How does a small protein hold on to a surface that mixes positive charge, exposed backbone and greasy patches? Arginine and lysine offer salt bridges, a strand offers hydrogen bonds, and prolines and aliphatic side chains offer packing, but a binder must reach them all from one pose. That was the problem posed by this site on deoxyxylulose-5-phosphate synthase from Streptomyces, whose sequence here may represent just one domain.

Target sequence: MPGIRSTHFVCPPCRTALKRPVGQPGPPPPCAHCGHPMTDAGPQLAVPPRRDADGWAALAAVLEAGLRFPAIGCEADGPGYRPRTMREVKERRTAAHRTGRPVAEMLATRDPWDEDGPAHPPS

Starting design, a 66-residue minibinder: DVQYVERDGKTYTYVLVNADEESKKEFDELFEKYKDNGYDDAFFRELDDFIDRVAEKGIDVQYIIN

At the start, the binder's third strand paired with the target's backbone at A17, K19 and R50. Its second helix presented D48, D49 and D52 to the target's R5, with D48 also reaching the target's S6 and K19.

A script chose the changes, and each candidate was built on and compared with the best design so far, the incumbent. All structures and outcomes here came from computer prediction, and none was measured in an experiment.

## Candidate 1: positions 55 and 63

A55→N with Y63→M ranked lower than the starting design. The binder's A55, on the helix, had rested against the target's P21. Its Y63, on the strand, had hydrogen-bonded to the target's H8 and lain across A17, L18 and K19. Methionine has neither ring nor hydroxyl, a plausible cost, but the candidate could not be placed reliably and either change could have been responsible.

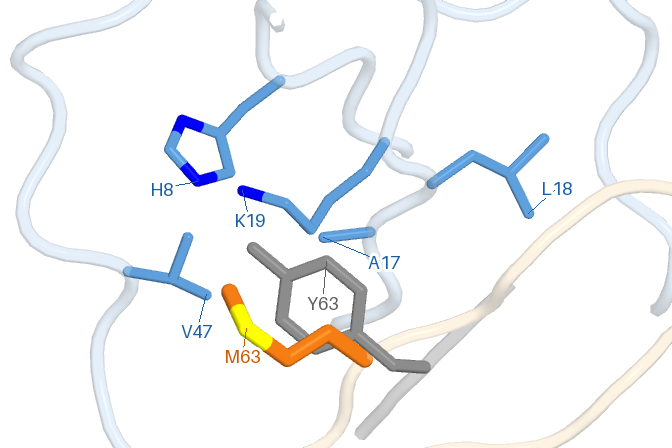
Y63→M near the target's H8, A17, L18, K19 and V47, with the old side chain in gray, the new one in orange and target residues in blue. Each close-up shows one of several predicted models, with close polar atoms joined by dashes; the discussion ignores those that don't recur across predictions.

## Candidate 2: positions 48 and 55

D48→A and A55→F were predicted to destabilize the complex severely. Alanine cannot make the aspartate's hydrogen bond to the target's S6 or its salt bridge to K19, and phenylalanine added considerable bulk where alanine had met the target's P21. With no trustworthy pose, both explanations remained inferences.

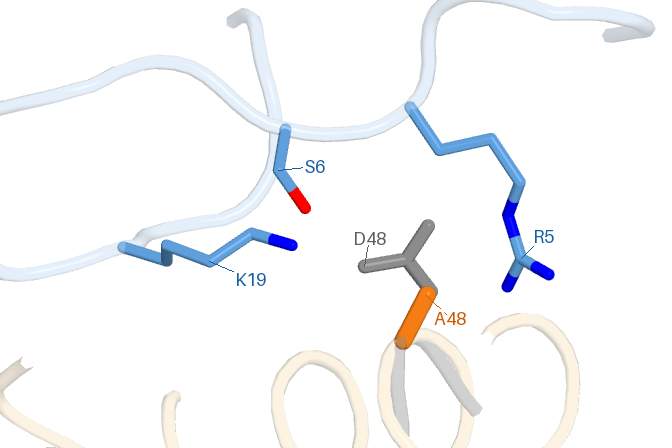
D48→A laid onto the earlier design's pose, with the target's R5, S6 and K19.

## Candidate 3: positions 48 and 60

The pairing of D48→S with D60→K ranked far lower. The binder's D48 and D60 had formed salt bridges with the target's K19 and R20, respectively. Removing both acids and adding a lysine probably suited this basic surface poorly, although the binding mode was too uncertain to confirm it.

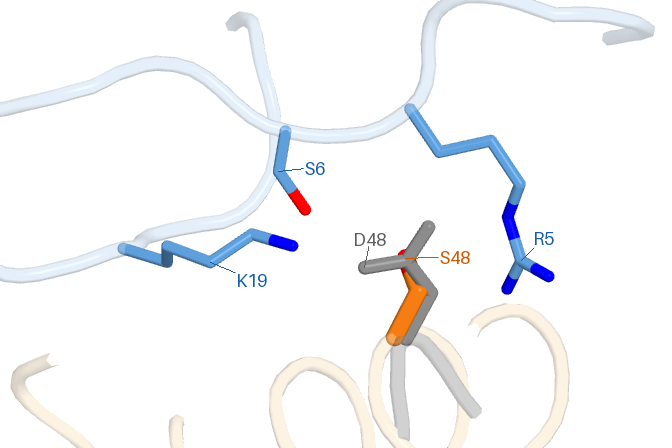
D48→S laid onto the earlier design's pose, beside the target's R5, S6 and K19.

## Candidate 4: positions 45 and 62

R45→S and Q62→Y were predicted to improve binding, and this candidate became the incumbent. On the strand, Q62 had hydrogen-bonded to the target's T16 and leaned on T16 and L18. Tyrosine gave up T16, kept L18 and reached C31, A32 and M38, while hydrogen-bonding to the backbone of P30. A ring with a polar tip seems well matched to that largely nonpolar patch. Helix position 45 only grazed the target's R5 before and after, though removing a positive charge there may also have contributed.

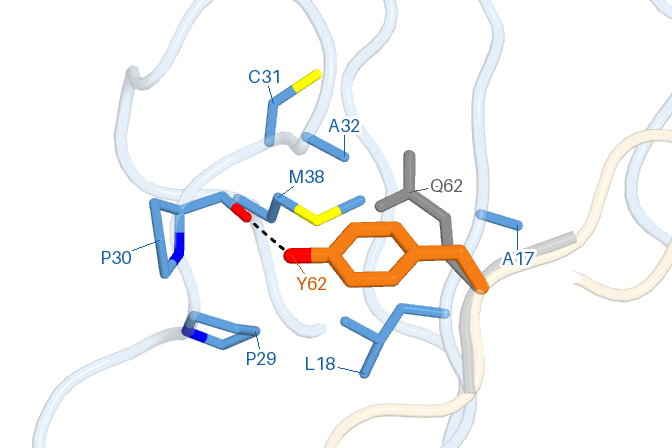
Q62→Y among the target's A17, L18, P29, P30, C31, A32 and M38.

## Candidate 5: positions 46 and 60

With E46→D and D60→Y, the design ranked higher, and both changes were carried forward. Helix position 46 had no stable contact with the target in either form. On the strand, position 60 traded its salt bridge with the target's R20 for packing against R20, P29 and P30, while keeping L18. Aromatic rings sit well on prolines and along arginine side chains, making the tyrosine the likelier source of the gain.

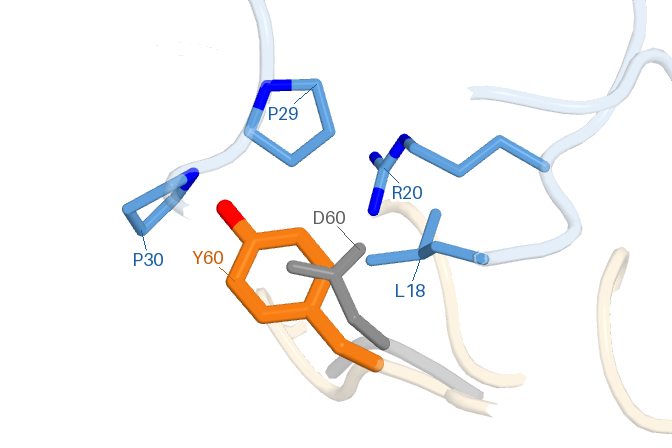
D60→Y with the target's L18, R20, P29 and P30.

## Candidate 6: positions 45 and 62

S45→D plus Y62→F was expected to hurt badly. Position 45 stayed at the fringe of the target's R5. Without a hydroxyl, the ring at 62 lost its hydrogen bond to the target's P30 and left L18 and M38, touching T16, C31 and A32. The binder's Y60 also slipped off the target's R20 and P30, although its A55 gained a backbone hydrogen bond to Q24. The hydroxyl may have helped seat both rings.

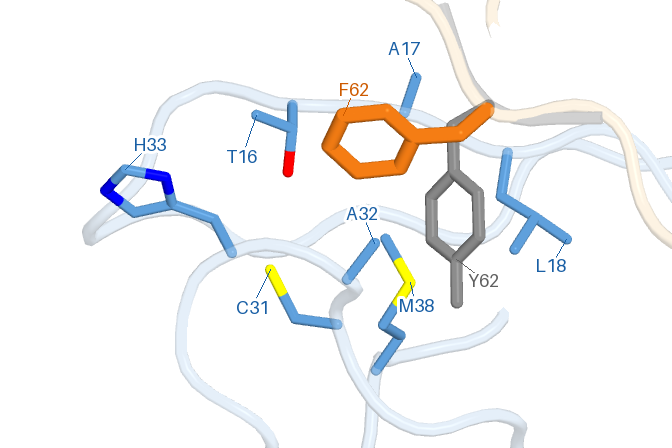
Y62→F amid the target's T16, A17, L18, C31, A32, H33 and M38.

## Candidate 7: positions 62 and 63

Y62→F together with Y63→F was predicted to be strongly deleterious. F62 again lacked the bond to the target's P30 and now touched only T16 and A32, while the binder's Y60 lost P30. F63 kept the tyrosine's packing and backbone pairing, but lay against the target's H8 without hydrogen-bonding to it. Ring shape alone apparently was not enough at one or both positions.

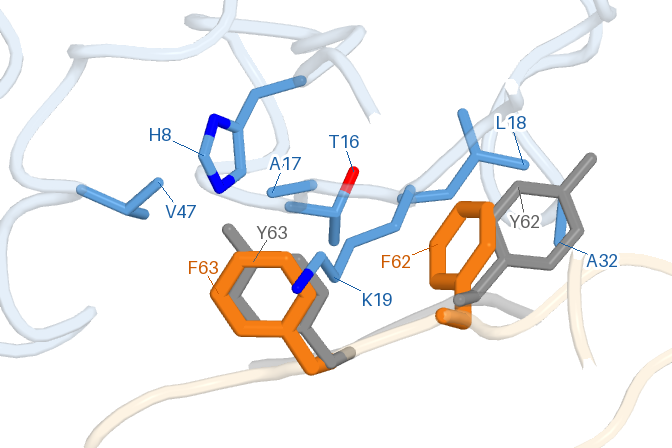
Y62→F and Y63→F with the target's H8, T16, A17, L18, K19, A32 and V47.

## Candidate 8: positions 45 and 63

S45→V and Y63→W ranked far below the incumbent. The binder's S45 had hardly engaged the target, whereas its Y63 had bonded to the target's H8 and fitted against A17, L18, K19 and V47. Tryptophan is larger and carries its hydrogen-bond donor elsewhere, so a mismatch was plausible, but no dependable pose emerged.

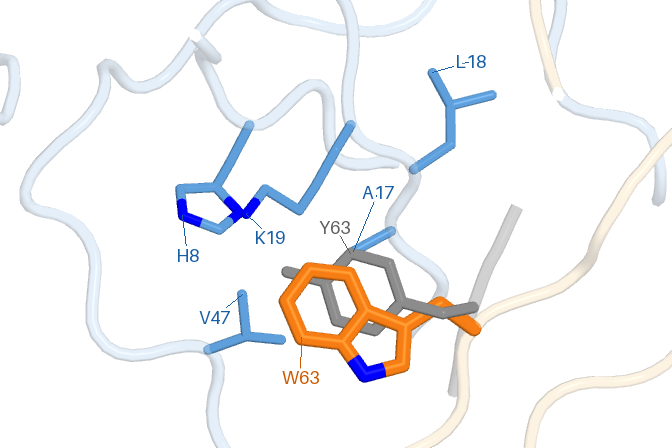
Y63→W near the target's H8, A17, L18, K19 and V47.

## Candidate 9: positions 45 and 66

S45→D and N66→K were predicted to impair binding sharply. Position 45 still just brushed the target's R5, and the binder's last residue exchanged a glancing contact with the target's P49 for one with R51. Lysine beside arginine could be unfavorable, but such faint contacts did not explain so large a drop.

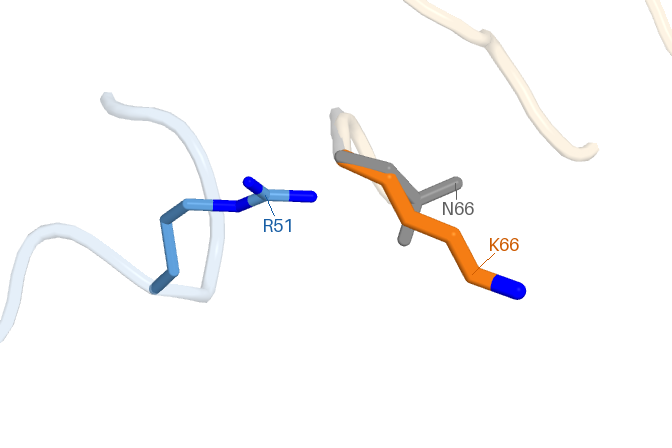
N66→K beside the target's R51.

## Candidate 10: positions 63 and 65

Combining Y63→W with I65→L gave a much lower rank. Tryptophan kept the backbone pairing with the target's A17 and most of the packing, but lost both the hydrogen bond to H8 and the contact with K19. Near the end of the binder's strand, leucine held on to the target's P49 and R50 while letting go of V47. Either set of losses could have mattered.

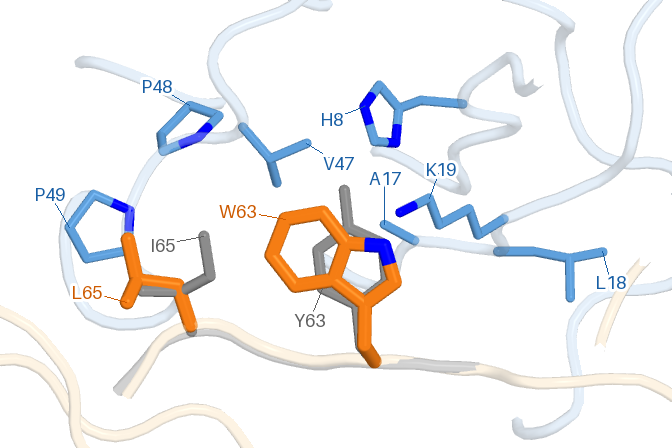
Y63→W and I65→L with the target's H8, A17, L18, K19, V47, P48 and P49.

## Candidate 11: positions 45 and 55

S45→M with A55→S was expected to hurt. Methionine made no lasting contact with the target. Serine stayed against the target's P21 and added a hydrogen bond to Q24, but lacked the backbone bond to R20 that alanine made in the incumbent. A new hydrogen bond on an exposed surface competes with water, and may not have repaid that loss.

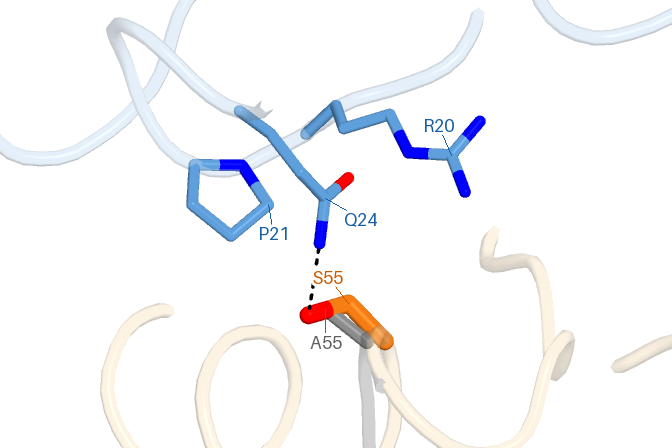
A55→S with the target's R20, P21 and Q24.

## Candidate 12: positions 49 and 52

D49→E and D52→N were predicted to destabilize the complex greatly. Both helix aspartates had formed salt bridges with the target's R5. The longer glutamate kept the charge yet found no steady partner, and the neutral asparagine merely skimmed the target's P21. The binder's D48 lost its packing on R5 too, suggesting that the helix had released this arginine.

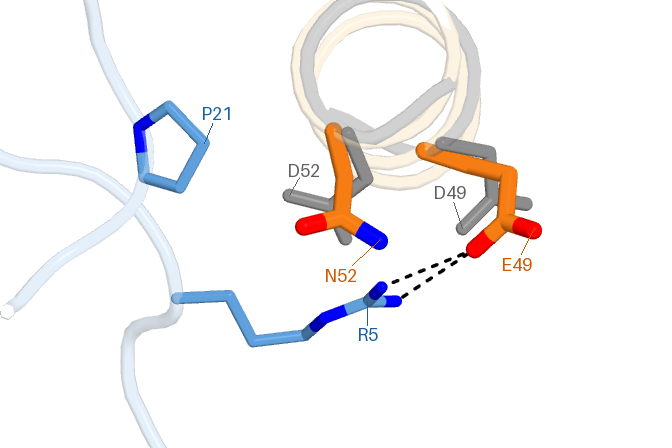
D49→E and D52→N near the target's R5 and P21.

## Candidate 13: positions 45 and 63

A candidate carrying S45→D and Y63→W ranked far lower, and its placement on the target was unresolved. The tryptophan replaced the binder's hydrogen-bond partner for the target's H8, while the aspartate sat at a peripheral position near the target's R5. Each had now featured in several steep declines, always with a second change.

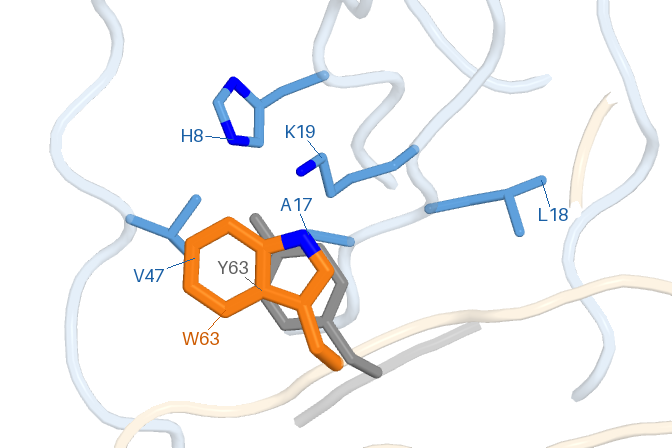
Y63→W shown with the target's H8, A17, L18, K19 and V47.

## Candidate 14: positions 60 and 63

Y60→F and Y63→F were predicted to impair binding substantially. F60 preserved the packing on the target's L18, R20, P29 and P30. F63 also kept its neighbors, but could not hydrogen-bond to the target's H8. That bond was the only evident loss, pointing to the hydroxyl at 63 without ruling out a role for the one at 60.

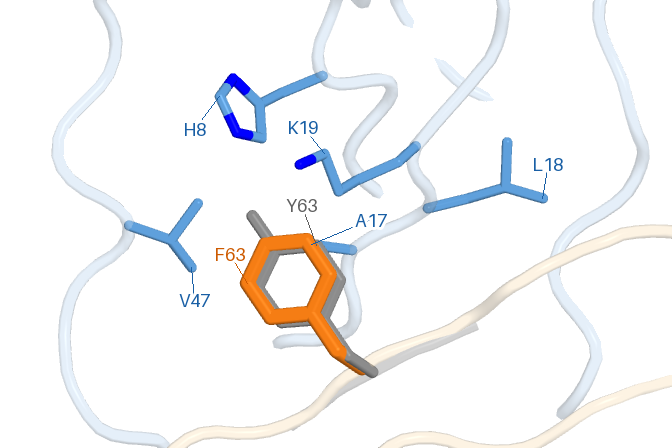
Y63→F against the target's H8, A17, L18, K19 and V47.

## Candidate 15: positions 45 and 65

S45→E and I65→L were predicted to be beneficial, producing a new incumbent. Leucine shifted its packing from the target's V47 and P49 to P48 and P49, and kept the backbone bond with R50. Glutamate made only faint contact with the target's R5. The leucine may have fitted the prolines better, and its presence here suggested that tryptophan had been the trouble in candidate 10.

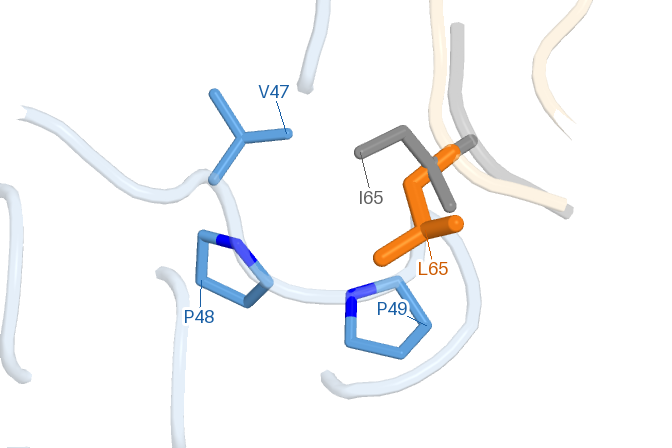
I65→L with the target's V47, P48 and P49.

## Candidate 16: positions 52 and 65

D52→I with the reversion L65→I ranked lower. On the helix, isoleucine replaced the salt bridge to the target's R5 with packing on R5 and P21. On the strand, position 65 moved from the target's P48 back to V47. The binder's I51 also lost its packing on the target's P21, and its Y63 that on H8, so the cost could have arisen in several places.

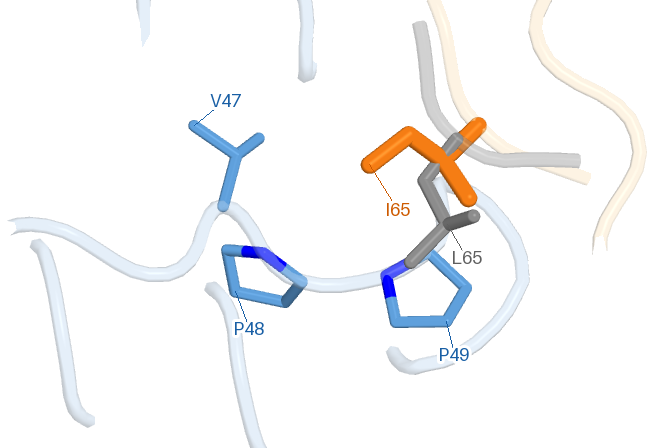
L65→I beside the target's V47, P48 and P49.

## Candidate 17: positions 3 and 52

Q3→Y and D52→I were predicted to be neutral, and the incumbent stayed. Position 3, on the binder's first strand, had no regular contact with the target either way. I52 again packed on the target's R5 and P21, while the binder's E45 gained a salt bridge and a backbone hydrogen bond to R5, and its L65 picked up the target's V47. These contacts may have offset the lost aspartate bridge.

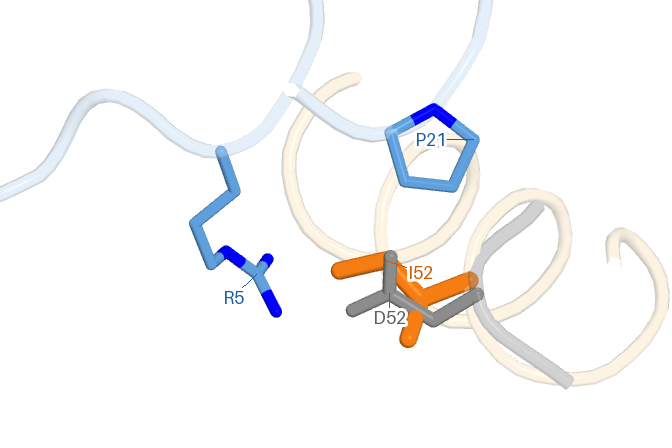
D52→I with the target's R5 and P21.

## Candidate 18: positions 47 and 64

L47→K alongside I64→L was expected to hurt considerably. The binder's L47 had lightly touched the target's K19, so lysine risked both charge repulsion and disruption of the binder's own packing. Its I64 had rested on the target's T16 and R50, and leucine generally favors strands less than isoleucine does. No reliable pose was available to test these ideas.

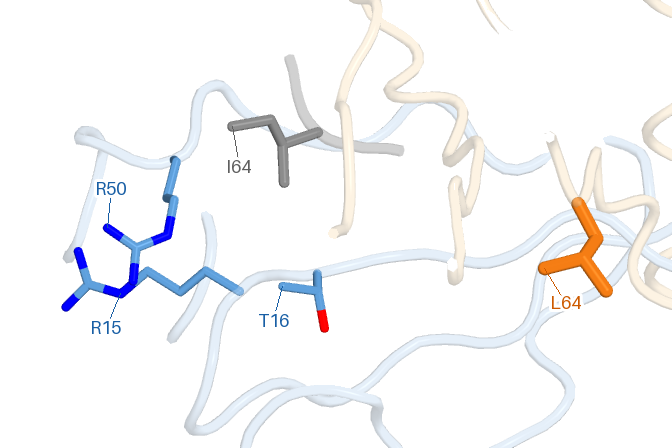
I64→L laid onto the earlier design's pose, with the target's R15, T16 and R50.

## Candidate 19: positions 45 and 52

E45→S and D52→I left the rank about unchanged, and neither was kept. Serine made a backbone hydrogen bond to the target's R5, and isoleucine once more swapped the salt bridge for packing on R5 and P21. Neither acid therefore seemed essential. Since D52→I had been tolerated in both candidates that retained L65, the reversion looked the likelier cost in candidate 16.

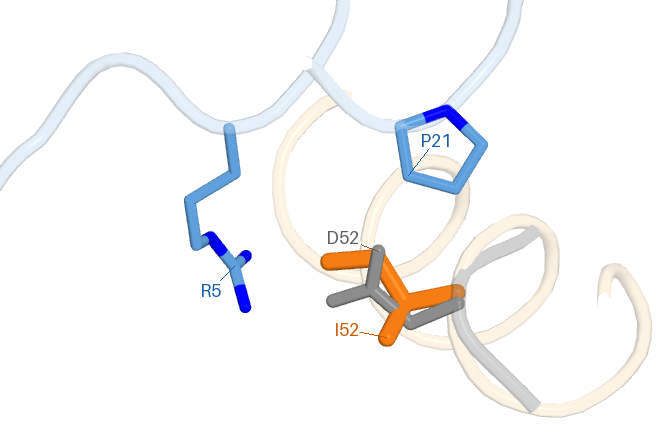
D52→I shown against the target's R5 and P21.

## What this target wants

The best design overall was candidate 15, which ranked far higher than the start and had a confidently predicted interface. It carried R45→E, E46→D, D60→Y, Q62→Y and I65→L.

Final design: DVQYVERDGKTYTYVLVNADEESKKEFDELFEKYKDNGYDDAFFEDLDDFIDRVAEKGIYVYYILN

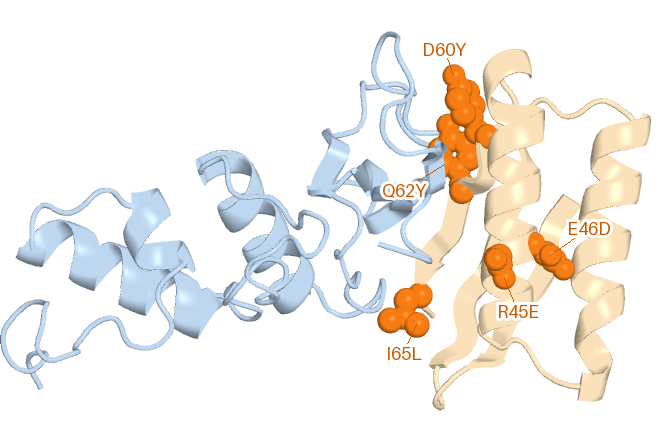
The whole final complex, with the target in pale blue, the binder in pale orange and side chains that differ from the start as orange spheres.

Every candidate paired two changes, so preferences at single positions are inferences. The predictions favor a binder strand anchored to the target's backbone through V61, Y63 and position 65, with large side chains covering the nonpolar surface alongside. They favor an aromatic residue at 60, as with tyrosine on the target's L18, R20, P29 and P30. At 62 and 63 they favor tyrosine specifically, probably for its hydrogen bonds to the target's P30 backbone and H8. Aliphatic residues suit the end of the strand, with I64 on the target's T16 and R50, and L65 on P48 and P49.

On the binder's helix, the predictions favor keeping D48 and D49 facing the target's K19 and R5, with I51 and a small A55 against P21. Position 52 accepted either a salt-bridging aspartate or a packing isoleucine, and position 45 either serine or glutamate.

The changes to avoid, on this computed evidence, are replacing the binder's Y62 or Y63, even with another aromatic, removing D48, enlarging A55, and altering D49 and D52 together. Aspartate at 45 also appeared only in lower-ranked designs, as did every lysine added near this already basic surface.